The starting design is a 79-residue minibinder that lays three helices against a largely helical face of Cmr5, a bacterial protein of the CRISPR type III-B/RAMP module.

Target sequence: MAETTNDSAQTLDQRRANHAWNAVQRAKQKQDQHERQDPKKFGGQVKKLPTRILAAGLGQALAFLKAKDYAPGLLAELSDWIKTRIPPRKGEPDDLLERIIQGNSDFLRRATDEVLAYLVWLNRFAEAEGLTEGEES

Starting design: SDDFTEEEKTKFVLLAAEQVEENGVEATYERYMGLYKDAIKKKMAGEDDEDVREMIAITRVSIEALGIVIEQRKAEANQ

Predicted complex (target, then binder):
């Protein structure tokens, strides 16, 4: 009597895609009114971010994005997704950049892999919704 | 402007130290410098758009931060 169906509604990759779809819809439809964010700034930064992460590292890419304040909604979506996937330990911050600064190399490596996988879906959906136009492919 | 505040620069130093911990000083330097050189080459070839300028800015601040990490490690090694 040990056989049970693992009735997870979605695979991990399906959960990435679902979160990314909703993130793009939030950026597109409500314009992030609290943060006054242009949806095309969101899409433009989503398009650029994977190359910057692979080039300079996840922490540097996020610190740069935050310092320039190009797409605060994007930072929020990344923090939320990583919080879901790799919940912070007791006493750790919720903010992804602060978690990277306070964390160790194992967390940085895991968060990097997960952010890159998530950005594949963000890019697909942002491109499909026309948020990356004006930037060459 | 590409200038960063002192608080932002401190974060770049801490992040560079994490890269050094993960990959070592030499590999981190080669990566940042290679990216900087590539971006400069694009700019010199006439590709002086916002993306190229941003890549120059992030690689420059990362190289500067790495320099500080190197000096900190030298100071500790001399104790």
């Amino acid at each position: 009597m040990a056989e049970t169906t693992n009735d997870s509604a979605q695979t991990l990759d399906q959960r990435r895609a679902n979160h990314a779809w909703n993130a793009v819809q939030r950026a597109k439809q409500k314009q992030d009114q609290h943060e006054r964010q242009d949806p095309k700034k969101f899409g433009g930064q989503v398009k650029k971010l994977p190359t910057r992460i692979l080039a300079a590292g996840l922490g540097q890419a996020l610190a740069f994005l935050k310092a320039k304040d190009y797409a605060p909604g994007l930072l929020a979506e990344l923090s939320d997704w990583i919080k879901t996937r790799i919940p912070p330990r007791k006493g750790e911050p919720d903010d992804l950049l602060e978690r990277i600064i306070q964390g160790n190399s194992d967390f940085l490596r895991r968060a990097t892999d997960e952010v890159l996988a998530y950005l594949v879906w963000l890019n697909r959906f942002a491109e499909a919704e026309g948020l990356t136009e004006g930037e060459e492919s | 402007s590409d200038d960063f505040t002192e608080e932002e620069k401190t974060k770049f130093v801490l992040l560079a130290a994490e890269q050094v911990e993960e990959n070592g000083v030499e590999a981190t330097y080669e990566r940042y410098m290679g990216l900087y050189k590539d971006a400069i080459k694009k700019k010199m070839a006439g590709e002086d758009d916002e993306d190229v300028r941003e890549m120059i800015a992030i690689t420059r601040v990362s190289i500067e931060a790495l320099g500080i990490v190197i000096e900190q490690r030298k100071a500790e090694a001399n104790q």

Every statement about binding here comes from a prediction, with structures and outcomes alike computed rather than measured.

On binder helix 1, F12 rests against target Q60, A63 and F64, L15 reaches toward target L97 and I101, and K11 pairs with target E98. Helix 2 covers target A55 and A56. Helix 3 meets target F64 and offers D51 and E54 to the target's basic K48 and R52. Each trial is compared with the parent sequence, meaning the best design up to that point.

The D2Y+D51W variant is predicted to bind the target less well. Binder D2 has no stable partner, whereas D51 lies against target K48 and forms a salt bridge with target R52. Tryptophan cannot supply that charge, a plausible cost, though the variant has no reliable placement and neither mutation is tested alone.

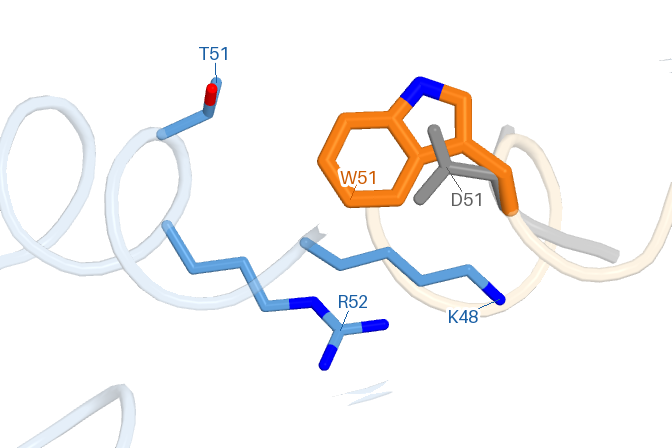
D51W near target K48, T51 and R52, with the old side chain gray, the new one orange and target residues blue. Each close-up shows one of several predicted models, with close polar atoms joined by dashes; the text counts only contacts that most of the models share.

For F12I, the predicted outcome is a large loss of affinity. The parent's ring spans target Q60, A63 and F64, and with isoleucine the model finds no convincing arrangement. Hydrophobicity alone seems insufficient: a shorter, β-branched side chain probably cannot cover the same surface.

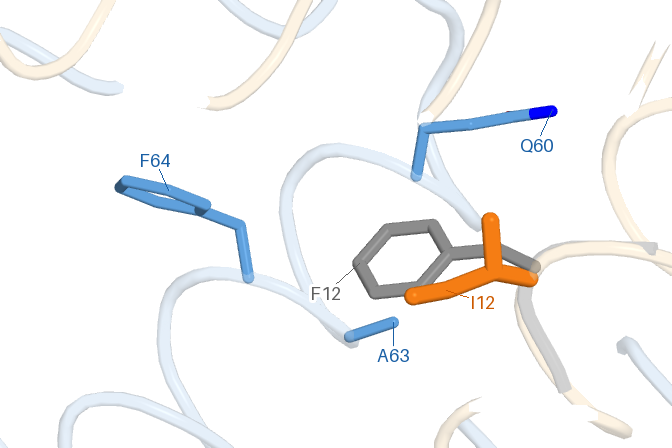
F12I superposed on the parent's pose, beside target Q60, A63 and F64.

With L15N, predicted binding deteriorates sharply. Binder L15 nestles among target G59, Q60, L97 and I101, with a backbone hydrogen bond to that glutamine. Asparagine would bring a polar amide into this mostly nonpolar site, which may be why the variant cannot be placed with confidence.

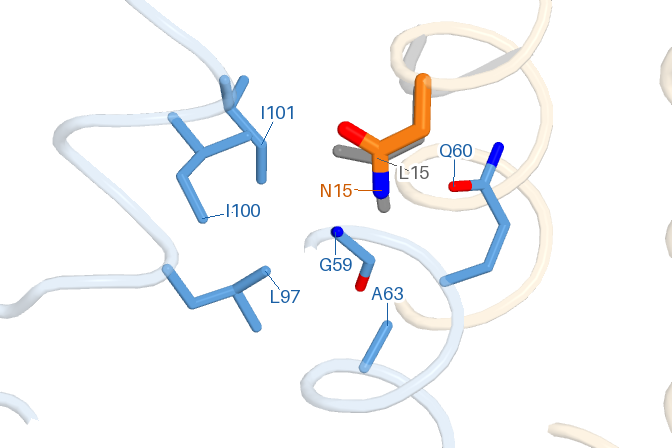
L15N overlaid on the parent's pose, among target G59, Q60, L97 and I101.

In terms of modelled binding, E8Q+L15D is a long step backward from the parent sequence. Binder E8 simply leans on target A67, while aspartate at 15 would bury a charge beside target L97 and I101. No dependable pose emerges, and the asparagine result makes position 15 the likelier cause.

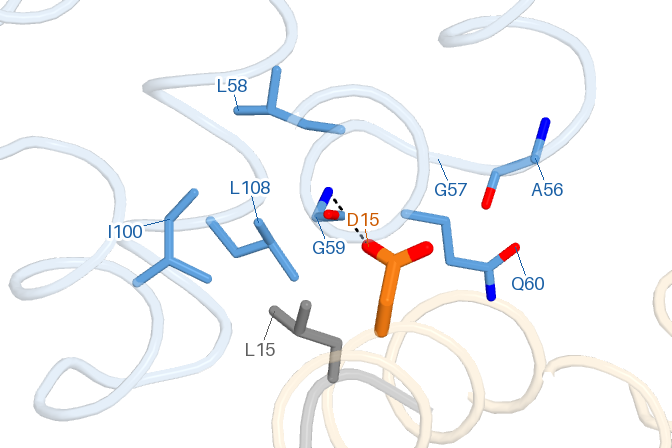
L15D with target G57, G59, Q60 and I100.

Applied to this binder, E18D+E54K is predicted to be highly detrimental. Binder E18 only grazes the target, but E54 forms salt bridges with target K48 and R52 and a hydrogen bond with target Y70. Lysine would face those basic residues with a like charge. Repulsion is a reasonable inference, although the paired mutations and uncertain pose leave it unproven.

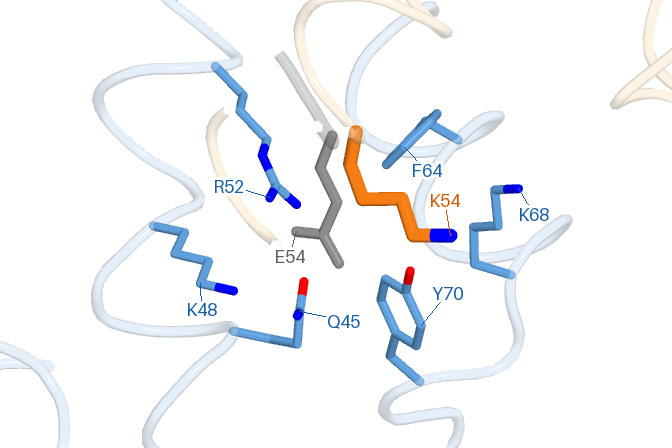
E54K superposed on the parent's pose, near target K48, R52, F64 and Y70.

Were the binder to take on K11Y+S62V, the expected result would be a large loss of binding. Binder K11 pairs with target E98 and rests on target I101, while S62 just brushes target Q60. Tyrosine forfeits the salt bridge and valine could crowd the glutamine, but there is no trustworthy pose to distinguish these explanations.

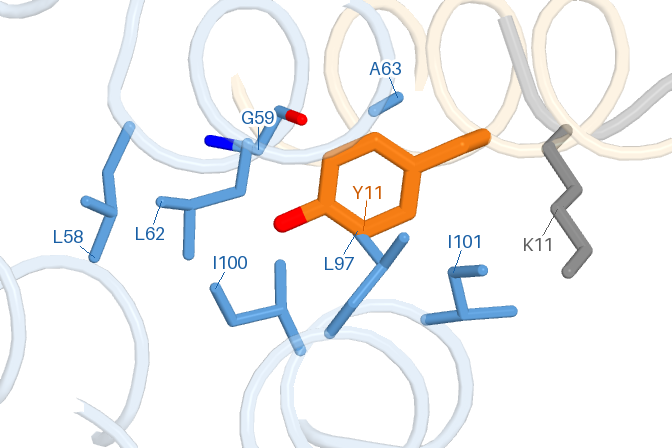
K11Y overlaid on the parent's pose, with target L62, A63, L97 and I101.

The F12L+I58W variant is predicted to bind far worse. In the parent, F12 and I58 both touch target F64, and I58 also meets target A56. Shrinking one side chain while enlarging the other may spoil their joint fit, and the model settles on no clear placement.

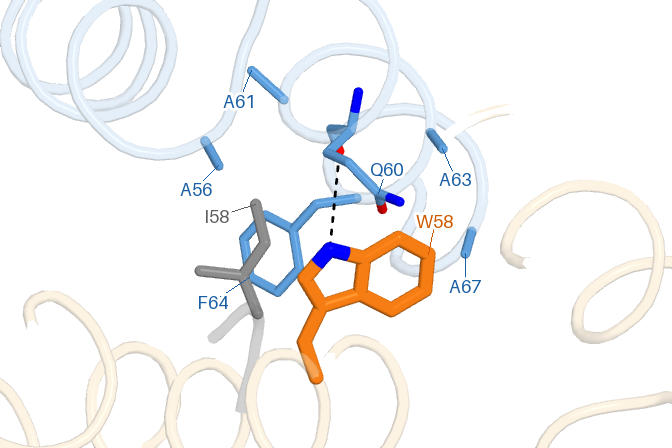
I58W beside target A56, Q60, A61 and F64.

For E18Q, the predicted outcome is a large gain of affinity. The glutamate only skims target I100, I101, G103 and L108, whereas glutamine hydrogen-bonds to the target backbone at I100, I101 and G103 and lies against I101. The likely reason is that an amide can donate hydrogen bonds to exposed carbonyls at a helix end, which a carboxylate cannot. This variant becomes the parent sequence.

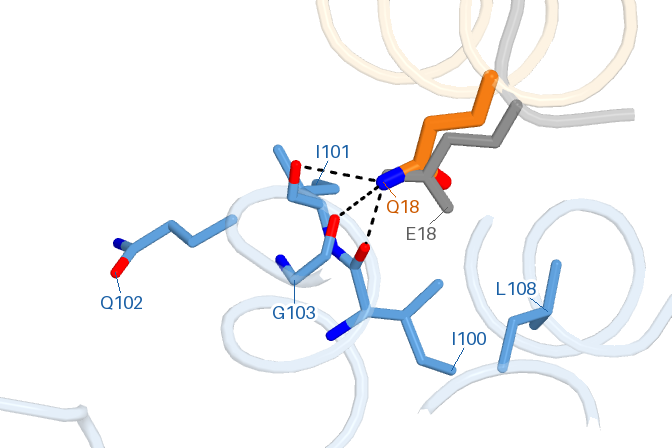
E18Q with target I100, I101, G103 and L108.

With L15D+R31H, computed binding falls steeply. The parent's L15 contacts target G59, Q60 and I101, and its R31 hydrogen-bonds to the backbone of target L54 and A55. Aspartate again brings charge to a nonpolar site, and histidine may lack arginine's reach. Either could explain the absence of a reliable pose.

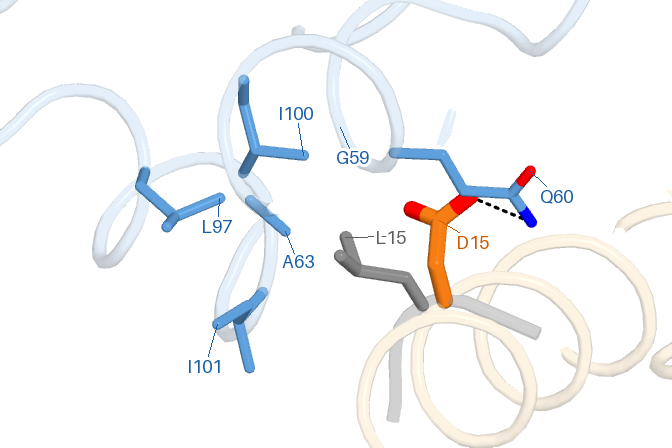
L15D among target G59, Q60, L97 and I101.

In predicted binding, E8W+R31Y is a major step backward. W8 extends the old contact with target A67 to target A63, K66 and L97, but Y31 hardly reaches target A55 and loses arginine's backbone hydrogen bonds. Elsewhere, binder Q19 gains a hydrogen bond to target Q60, while Q18 loses its bond to the target I101 backbone. The added packing apparently fails to offset the losses, or is itself a poor fit.

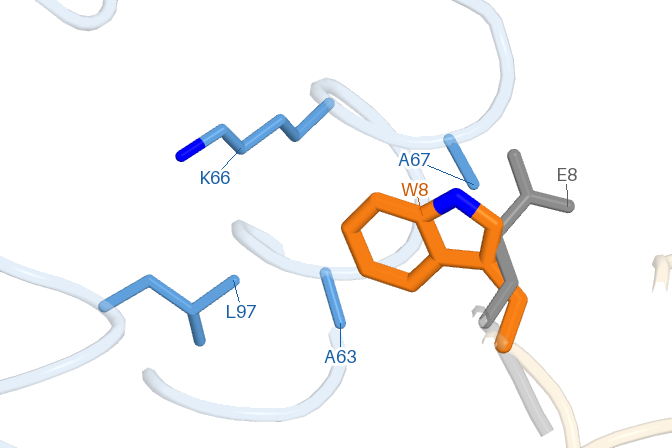
E8W beside target A63, K66, A67 and L97.

Q18F+I58D is predicted to be strongly detrimental to binding. Phenylalanine cannot reproduce the hydrogen bonds from binder Q18 to the target backbone, and aspartate puts a charge where I58 meets target Q60 and F64. Both look costly, and the variant has no credible placement.

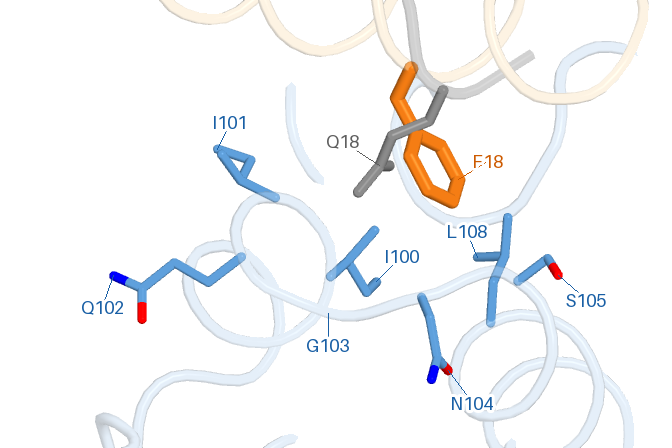
Q18F near target I100, I101, G103 and L108.

Giving the binder E22L+D49T is expected to improve binding. Binder E22 rests on target S105, whereas L22 lightly touches target R109. In the binder's loop, D49 has no consistent partner and T49 just grazes target E136. These faint contacts do not explain the gain, but both mutations pass into the parent sequence.

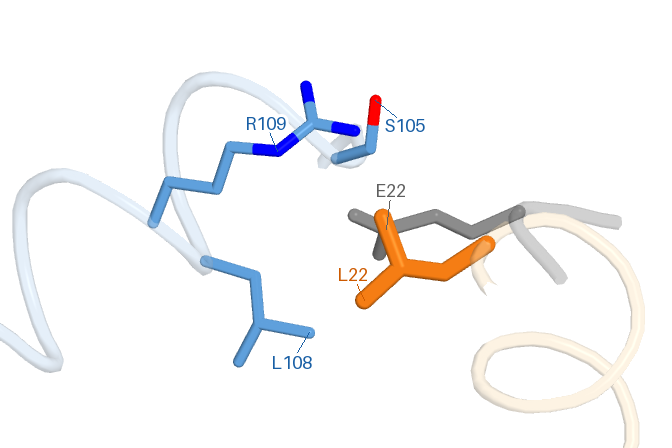
E22L with target S105, L108 and R109.

The F12S+I58V variant binds much worse in the prediction. Serine removes the ring covering target Q60, A63 and F64, and valine trims the side chain against target A56 and F64. The pose becomes uncertain, presumably because too little nonpolar surface remains around that target phenylalanine.

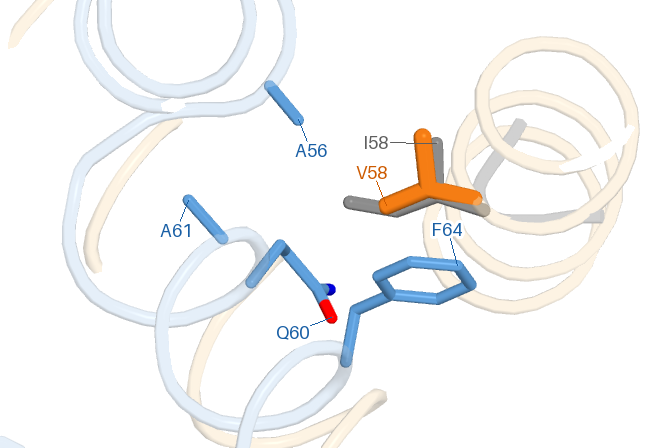
I58V beside target A56, Q60, A61 and F64.

For F4D, the computed outcome is a large loss of affinity. Although it sits in a loop, binder F4 lies across target F64, A67 and K68, and aspartate keeps no lasting contact there. Binder L22 picks up target S105, but that seems a poor exchange for the ring's packing.

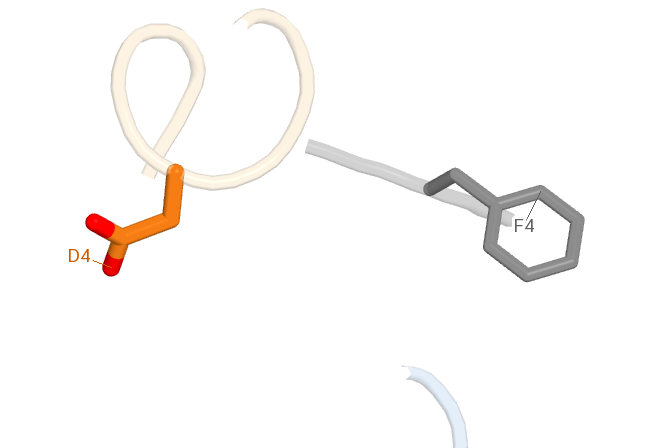
F4D with the old binder superposed on the new pose and no target residue near enough to draw.

With E8L+L15A, predicted binding deteriorates. L8 keeps target A67 and adds target K66, while A15 retains only target G59, giving up target Q60 and I101. Other contacts shift: binder A16 gains a backbone hydrogen bond to target Q60 as Y32 loses its bond there, Q18 trades the backbone of target I100 for that of S105, and F4 leaves target K68. Alanine may underfill the site while disturbing it less than a polar group does, though E8L clouds the comparison.

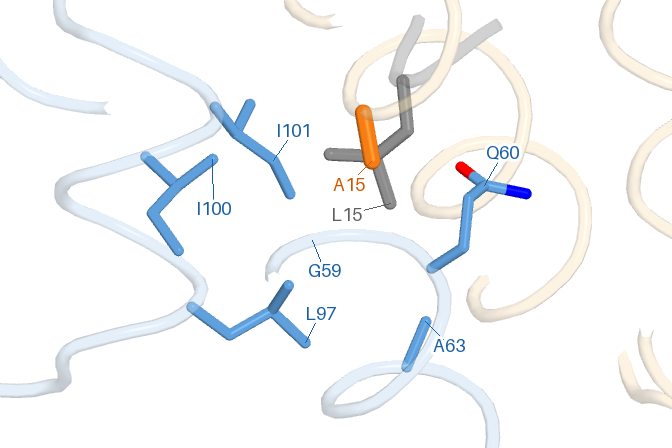
L15A among target G59, Q60, L97 and I101.

In terms of modelled binding, Q19Y+E54D is an improvement over the parent sequence. Binder Q19 makes only glancing contact, whereas Y19 settles onto target A56, G57 and Q60. The shorter D54 loses the salt bridge to target K48 but keeps the one to R52, along with the target F64 contact and Y70 hydrogen bond. Binder L15 shifts from target Q60 toward L97 and I100, Q18 adds packing against target I100, and F4 lets go of target K68. The tyrosine's broader coverage may help, but neither mutation is isolated, and both are carried forward.

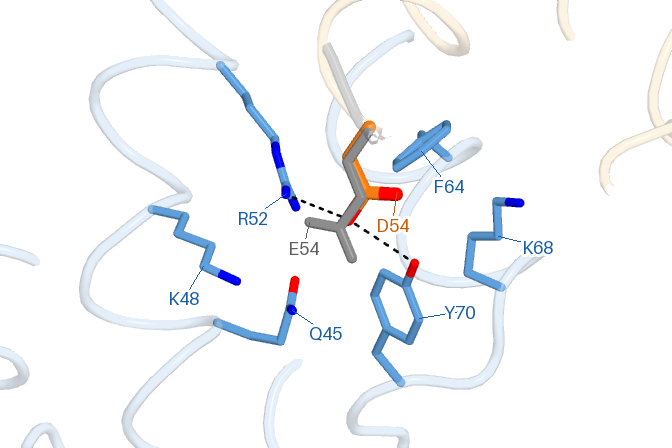
E54D near target K48, R52, F64 and Y70.

Applied to this binder, D2S is predicted to be roughly neutral. Neither aspartate nor serine at this loop position holds a stable contact with the target, so there is probably little to gain or lose. The parent sequence keeps D2.

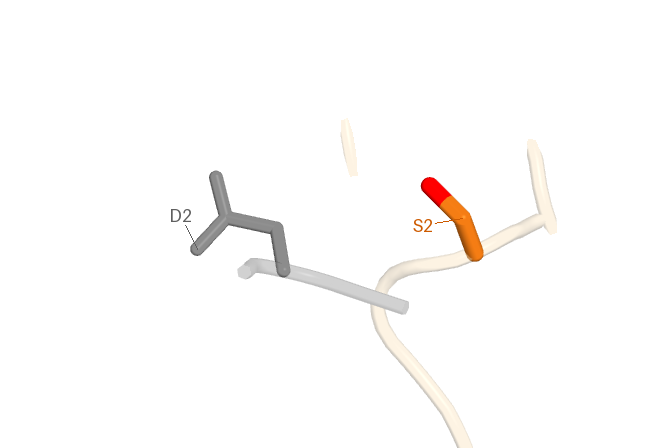
D2S with the old binder overlaid on the new pose and no target residue within drawing range.

Were the binder to take on D54F+I58E, the expected result would be a severe loss of binding. Phenylalanine gives up the salt bridge to target R52 and the hydrogen bond to target Y70, while glutamate brings charge against target A56 and F64. Either could be why no secure pose is found, and the parent sequence stands.

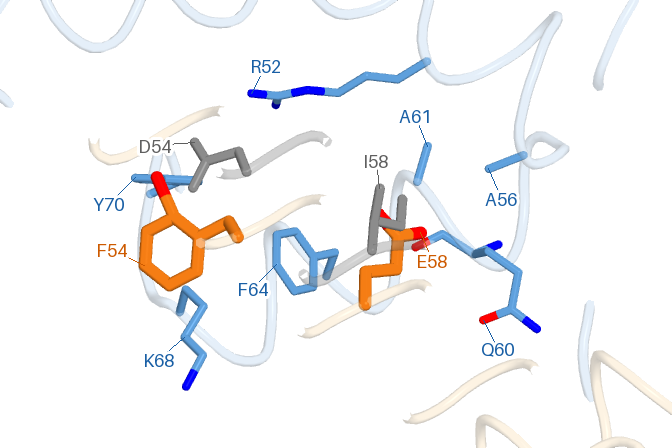
D54F+I58E with target R52, A56, F64 and Y70.

The best design overall is E18Q+Q19Y+E22L+D49T+E54D, which has a confidently modelled interface and is predicted to bind far better than the start.

Final sequence: SDDFTEEEKTKFVLLAAQYVELNGVEATYERYMGLYKDAIKKKMAGEDTEDVRDMIAITRVSIEALGIVIEQRKAEANQ

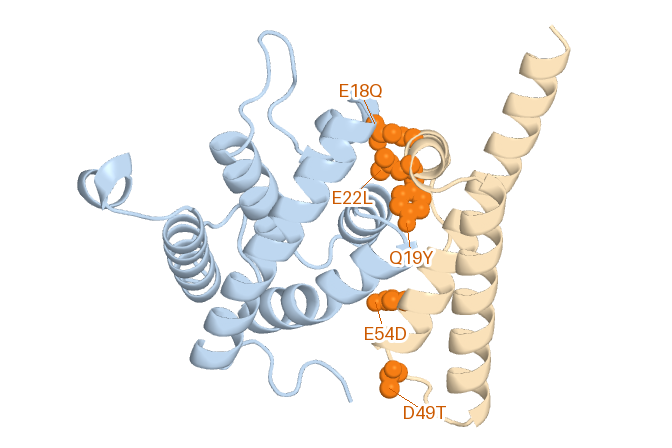
The whole final complex, with the target pale blue, the binder pale orange and the side chains that differ from the start as orange spheres.

Against this face of Cmr5, the predictions favor a nonpolar center with well-matched polar groups around it. The binder does best with phenylalanines at 4 and 12 against target F64, and leucine at 15 beside target G59, L97, I100 and I101. Isoleucine at 58 appears to complete that center, although it is only ever changed alongside another position. The clearest single gain comes from glutamine at 18, a neutral hydrogen-bond donor facing the target backbone around I100 and G103.

On the less direct evidence of paired mutations, the predictions favor acidic residues at binder 51 and 54 opposite target R52, arginine at 31 reaching the backbone of target L54 and A55, lysine at 11 opposite target E98, and tyrosine at 19 over target A56, G57 and Q60. Binder L22, which ends up against target S105, L108 and R109, is favored together with T49. The predictions disfavor polar, charged or undersized side chains in the nonpolar center, loss of the acids facing the target's basic patch, and aromatic bulk in place of side chains that hydrogen-bond to its backbone.